Student: The target is a DUF402 domain-containing protein from Microbacterium. Where does the nanobody sit on it?

Target sequence: MNLYLVRNPEGVPVWVAFESDEKHLYTYVQNTGKFHLNAGLHEDFYFDHTMRYEPVDQQAAEAAILSGVGRRDERAFVHIIERYRRDLEALSPETVFGHTLNRS

Starting nanobody: EVQLVESGGGLVQPGGSLRLSCAASGFPFEEYKMSWVRQAPGKGLEWIGRIRPDGKTRYNPSLQSLVTISRDNSKNTLYLQMNSLRAEDTATYYCARFETSDSFEMYWGQGTTVTVSS

Predicted complex (target, then binder):
């Protein structure tokens, strides 16, 4: 219920996202293997609606992650990836999927 | 190259006000949604708000009475006005531009530090 596959307007998957109880959006970043706060996606999710948000269960979210959704080009996104690696609030997949299961 | 340079940080007393500036270069600033985020010591990033090219704003509900975001597209400058500052507002404040494409990831600069202390 709080997991989404996020697609751009062309239908391409960009993120697996988790919505926390506090209404924060986290996106899975393959480069770190963790979910990171995405403040920009928060605005779109609640207000601007330029992306498509498809609710998914844990199995679908994991399949999307394994297929490479959330991978960022290390050369093109150097500064952003460095900030992800320093992110003290990043959530492990175990935390996200356990939390999602416990909300039923 | 894209550059965002924040300035205006420093020491301020509780209850005080401060205006932060962000000088932007290397991209067509007037076409971009811009944002402010902050990080208190030992804490995660907190979204403050964003401003669209047309000047419309949206704020974190917990901060909206204390902050105002504005932009001057003719000067490629983004502003954050903060009022009624408290010790909890001590943080590094970052000006952020959304990256191109469909990721909503943001590029942000080195930040400017605000310390609220008596």
């Amino acid at each position: 219920m709080n997991l989404y596959l996020v697609r751009n307007p062309e239908g391409v998957p960009v993120w697996v996202a988790f919505e926390s109880d506090e209404k924060h959006l986290y996106t899975y970043v393959q480069n770190t293997g963790k979910f990171h706060l995405n403040a920009g996606l928060h605005e779109d999710f609640y207000f601007d609606h330029t992306m498509r948000y498809e609710p998914v269960d844990q199995q679908a979210a994991e399949a999307a992650i394994l297929s490479g959704v959330g991978r960022r080009d290390e050369r093109a996104f150097v500064h952003i990836i460095e900030r992800y690696r320093r992110d003290l609030e990043a959530l492990s997949p175990e935390t996200v999927f356990g939390h999602t299961l416990n909300r039923s | 190259e894209v550059q965002l340079v924040e300035s205006g940080g420093g020491l301020v007393q509780p209850g005080g006000s401060l205006r932060l500036s962000c000088a932007a270069s290397g991209f067509p600033f007037e076409e971009y949604k811009m944002s402010w985020v902050r990080q208190a010591p030992g804490k995660g990033l907190e979204w403050i708000g964003r401003i669209r090219p047309d000047g419309k704003t949206r704020y974190n509900p917990s901060l909206q009475s204390l902050v105002t975001i504005s932009r001057d597209n003719s000067k490629n400058t983004l502003y954050l006005q903060m009022n009624s500052l408290r010790a909890e507002d001590t943080a590094t404040y970052y000006c952020a531009r959304f990256e191109t494409s469909d990721s909503f990831e943001m590029y942000w600069g080195q930040g400017t530090t605000v310390t609220v202390s008596s």

Tutor: The modelled site spans a helix carrying the target's A39, G40 and acidic E43, D44 and D48, plus a patch around W15, R72 and I80. All structures and changes in binding here are computed, not measured. Mutations are always in the binder, and each variant is compared with its parent, the best design so far.

Student: The binder's E105 pairs with target R72, hydrogen-bonds to Y84 and lies against W15 and I80. Tell me whether E105D affects binding.

Tutor: It doesn't appear to in the prediction, so the parent stays. The shorter acid keeps those partners, which probably explains the tolerance.

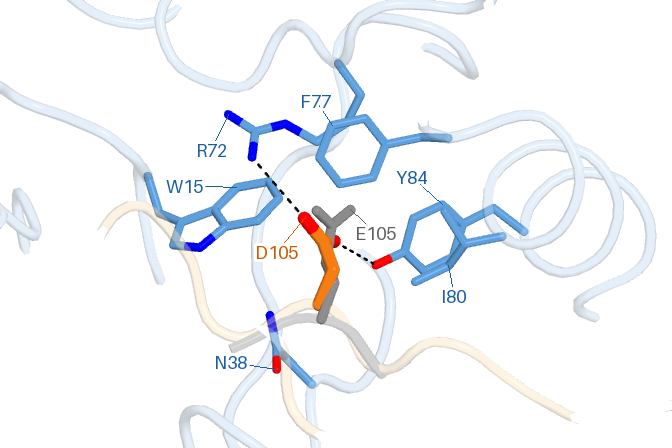
E105D near target W15, R72 and Y84, with the old side chain gray, the new one orange and target residues blue. Dashes in these pictures mark polar contacts in a single prediction; some don't hold up in repeat predictions, and the text doesn't count them.

Student: K33 grazes target E43, while S103 hydrogen-bonds to target R72 and, through backbone, W15 and N38. Would K33V+S103T likely compromise the hold?

Tutor: Unlikely; the predicted hold stays about the same, and neither is kept. V33 has no steady partner and T103 loses the R72 bond, but the surviving backbone bonds may suffice.

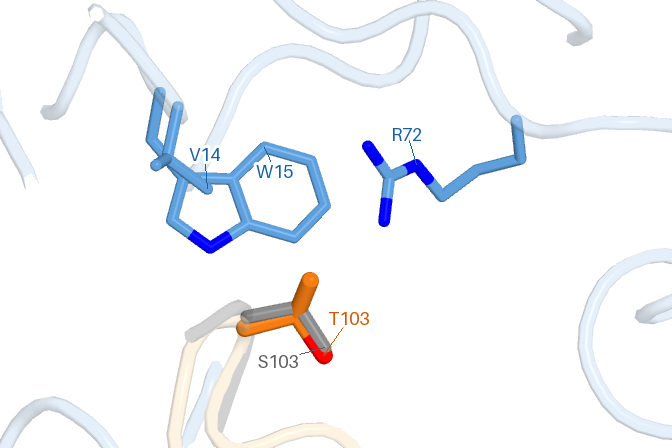
S103T beside target V14, W15 and R72.

Student: R58 rests on target F47, and F98 on target G40. Is R58Y+F98D predicted to be the better binder?

Tutor: No, predicted worse, with no reliable placement on the target. The acidic helix may repel D98, though R58Y could share the blame.

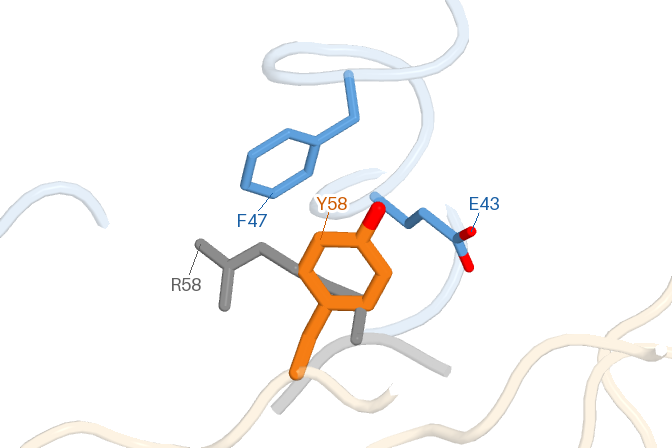
R58Y with target E43 and F47.

Student: F98 meets target G40, E99 meets I80, S103 bonds to W15, N38 and R72, and F104 covers G40, L41, D44 and M51. How should F98R+E99T+S103T+F104P rank?

Tutor: About level with the parent in predicted binding, so it isn't adopted. The binder shifts, and R98 forms salt bridges with target D44 and D48. Losses may offset that: T99 leaves I80, T103 loses its hydrogen bonds and P104 covers less.

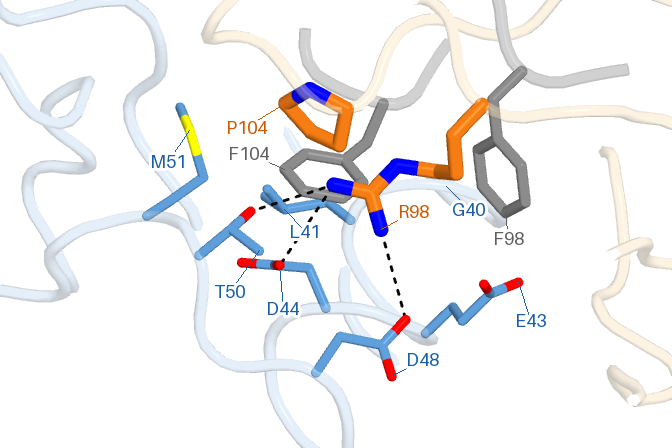
F104P and F98R among target G40, D44, D48 and M51.

Student: I'm curious whether F104H alone, changing that ring over target G40, L41, D44 and M51, leaves the target bound more firmly.

Tutor: Yes, more firmly by prediction, and this becomes the parent. H104 touches the same residues, so the contacts don't explain the gain. Perhaps a smaller, polar ring better suits the neighbouring acid D44.

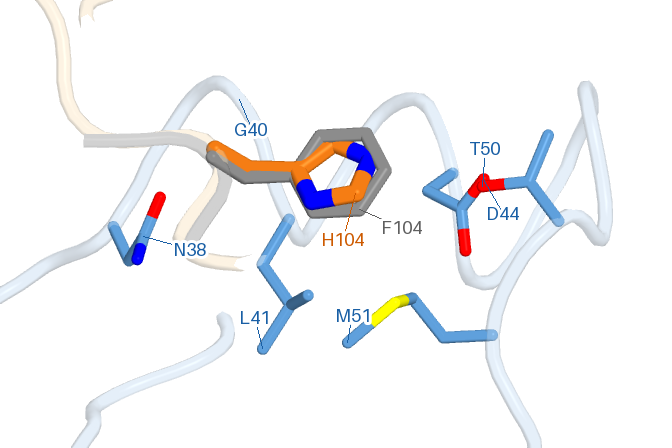
F104H against target G40, L41, D44 and M51.

Student: R50 forms salt bridges with target E43 and D48, and R58 leans on F47. Is R50S+R58W a stronger binder or a weaker one?

Tutor: A weaker one, as modelled. S50 only hydrogen-bonds to E43, and W58 hardly reaches F47. Losing positive charge beside the target's acids is the likely cost.

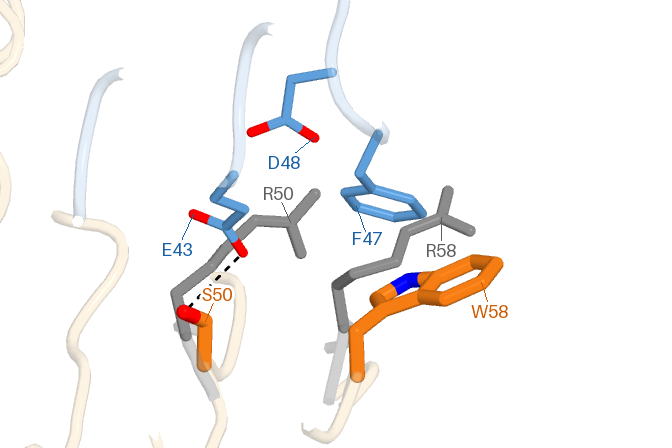
R50S and R58W facing target E43, F47 and D48.

Student: Besides those R50 and R58 contacts, the parent has D102 hydrogen-bonded to target N8 and Y107 against H79. Does R50D+R58E+D102Q+Y107F affect binding?

Tutor: It seems to: predicted binding weakens greatly, and no dependable complex emerges. Swapping both arginines for acids probably repels the acidic helix, though no mutation is isolated.

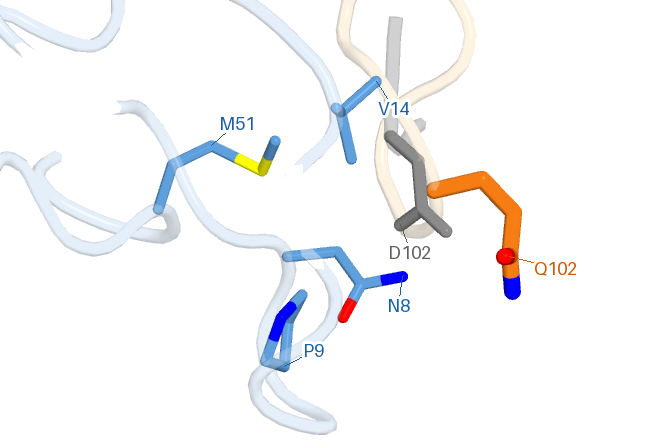
D102Q near target N8, P9, V14 and M51.

Student: K33 now pairs with target E43 and D48, and M106 touches A39 and makes a backbone bond to R83. With R58 on target F47 and Y107 on H79, would K33Y+R58T+M106T+Y107L compromise the hold?

Tutor: Yes, severely, according to the prediction. The new contacts are too uncertain to describe, but removing K33's salt bridges is one plausible cause.

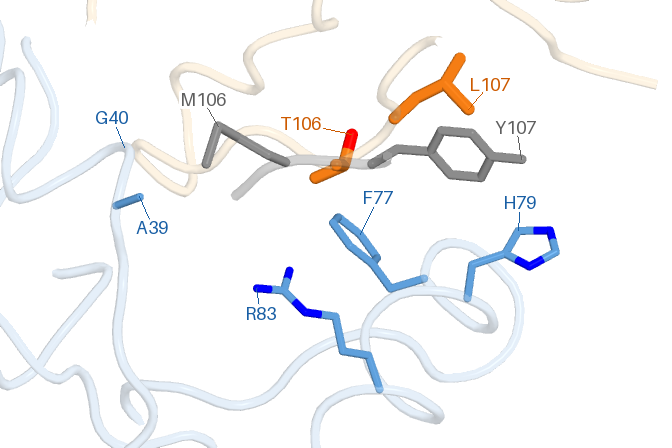
M106T and Y107L near target A39, H79 and R83.

Student: D102 bonds to target N8, and S103 makes backbone bonds to W15 and N38. Is D102L+S103Y predicted to bind better?

Tutor: No, predicted worse. Y103 lies against target V14, W15 and R72 but loses the N38 bond, while L102 merely brushes N8. Added bulk apparently doesn't repay the lost hydrogen bonds.

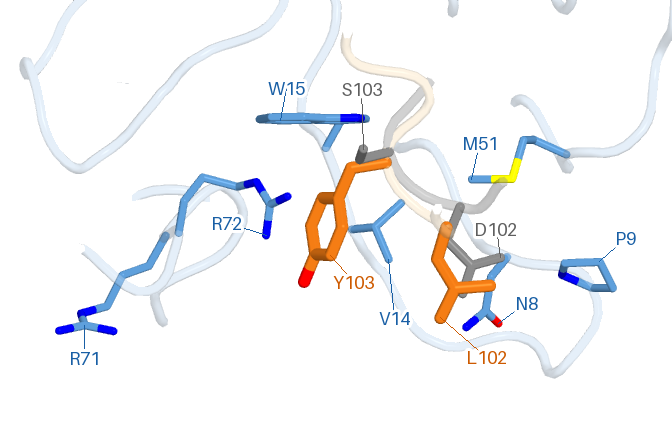
S103Y and D102L beside target N8, V14, W15 and R72.

Student: Take those same residues, plus E105, paired with target R72, and M106, on target A39. Where does D102Y+S103V+E105T+M106D rank?

Tutor: Far below the parent in the prediction, with no trustworthy binding position. Removing the charge that meets R72 and putting an acid against nonpolar A39 may both hurt.

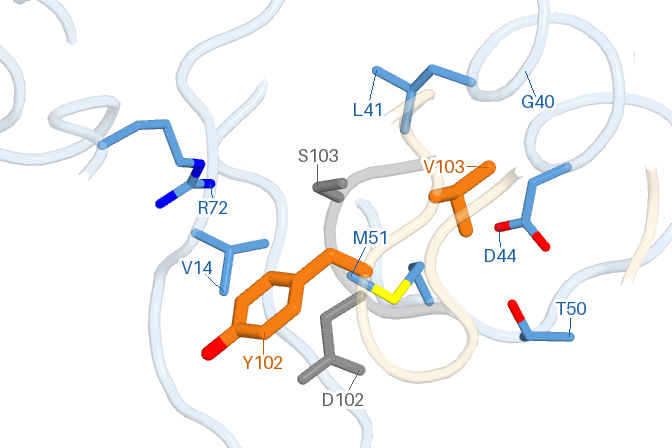
S103V and D102Y with target V14, D44, M51 and R72.

Student: M106 contacts target A39 and R83, and Y107 contacts H79. Does M106L+Y107T leave the target more firmly bound?

Tutor: Yes, it is expected to, and both join F104H in the parent. L106 covers target A39 and G40, T107 just skims I80, and the binder's R58 gains a salt bridge to D48. Leucine may fit those small helix residues better, though the mutations aren't separated.

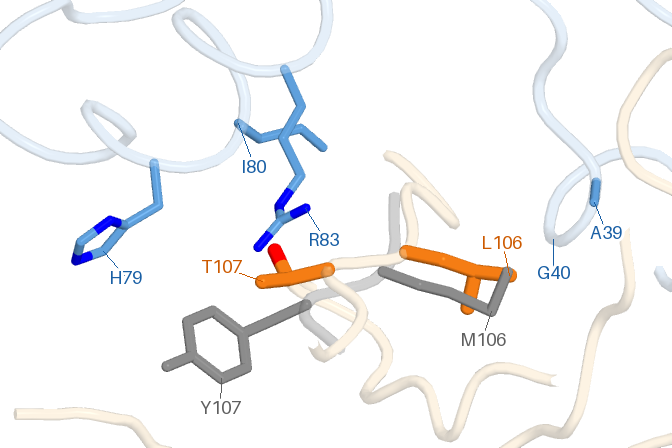
M106L and Y107T by target A39, G40, H79 and I80.

Student: R50 still bridges target E43 and D48. Which describes R50N, stronger or weaker?

Tutor: Weaker, by prediction. N50 hydrogen-bonds to both acids, which suggests that neutral bonds can't replace arginine's charge here.

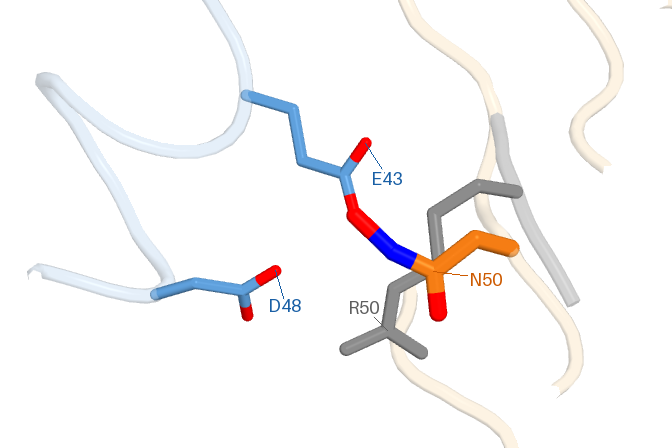
R50N with target E43 and D48.

Student: F98 and L106 meet target G40, S103 bonds to W15 and N38, and E105 to R72 and Y84. Tell me whether F98S+S103I+E105Y+L106N affects binding.

Tutor: It seems to: computed binding is far weaker, with no credible arrangement to inspect. Losing both the R72 salt bridge and nonpolar cover on the helix could account for it.

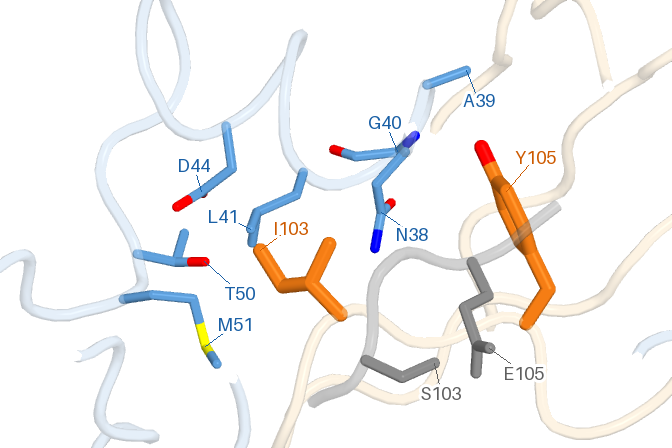
E105Y and S103I with target N38, G40, D44 and M51.

Student: T107 only skims target I80. Would T107F loosen the hold?

Tutor: Unlikely; the modelled hold is about unchanged, so T107 stays. F107 restores contact with target H79, which apparently adds little.

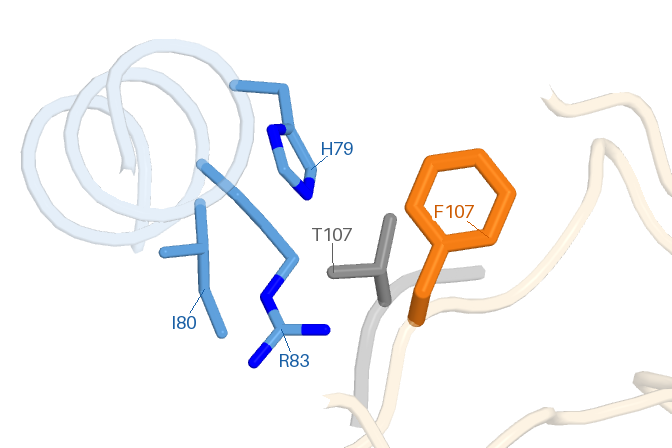
T107F near target H79, I80 and R83.

Student: R58 contacts target F47 and D48, F98 rests on G40, E99 grazes I80, and S103 bonds to W15 and N38. Is R58K+F98R+E99I+S103T predicted to be better?

Tutor: Yes, predicted far better, and it becomes the parent. R98 pairs with target E43 and hydrogen-bonds to G40's backbone, while I99 nestles against F77 and I80. T103 keeps the backbone bonds and touches R72; K58 scarcely reaches F47. Matching charge to the acids and a hydrophobic chain to the nonpolar patch probably helps. No single mutation earns the credit, and F98R and S103T also appear in an earlier variant that only ties.

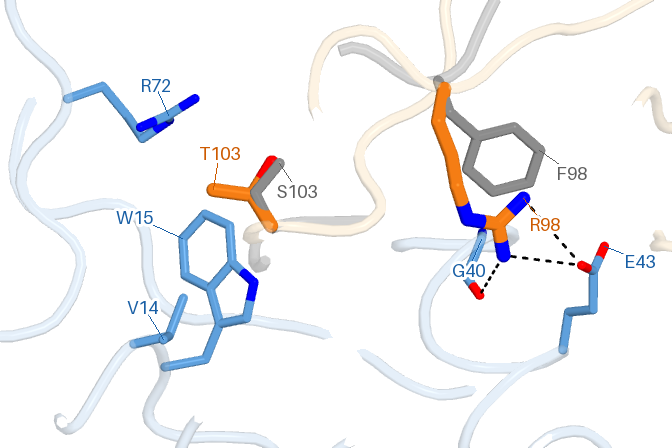
S103T and F98R among target W15, G40, E43 and R72.

Student: Y59 has only glancing contact with target F47. How should Y59N rank?

Tutor: Level with the parent in predicted binding, so it isn't kept. N59 is just as peripheral, which probably explains the tie.

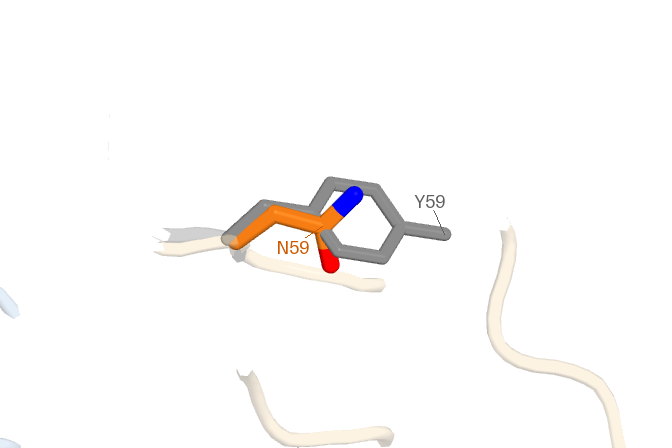
Y59N, with no target residue close enough to draw.

Student: Which design is best overall?

Tutor: The one carrying R58K+F98R+E99I+S103T+F104H+M106L+Y107T. It is predicted to bind far better than the start, with a confidently modelled interface.

Its sequence: EVQLVESGGGLVQPGGSLRLSCAASGFPFEEYKMSWVRQAPGKGLEWIGRIRPDGKTKYNPSLQSLVTISRDNSKNTLYLQMNSLRAEDTATYYCARRITSDTHELTWGQGTTVTVSS

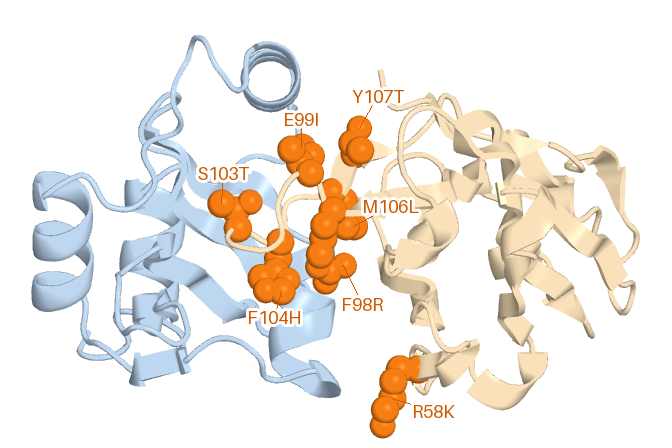
The final complex, with the target pale blue, the binder pale orange and side chains that differ from the start as orange spheres.

Student: So what does this target want from a binder?

Tutor: The predictions favor positive charge facing target E43 and D48, supplied by the binder's K33, R50 and R98, with the clearest evidence for R50. Over the same helix they favor histidine at binder position 104 and a nonpolar chain such as leucine at 106.

On the other patch, they favor a hydrophobic residue at 99 against target F77 and I80, a small one at 103 that preserves the backbone bonds to W15 and N38, and an acid at 105 for R72. Binder positions 59 and 107 seem more forgiving.

They argue against neutralizing R50. Less certainly, since these mutations come in groups, they also disfavor acids facing the acidic helix, bulk at 103, losing the acid at 105 and polar residues at 106.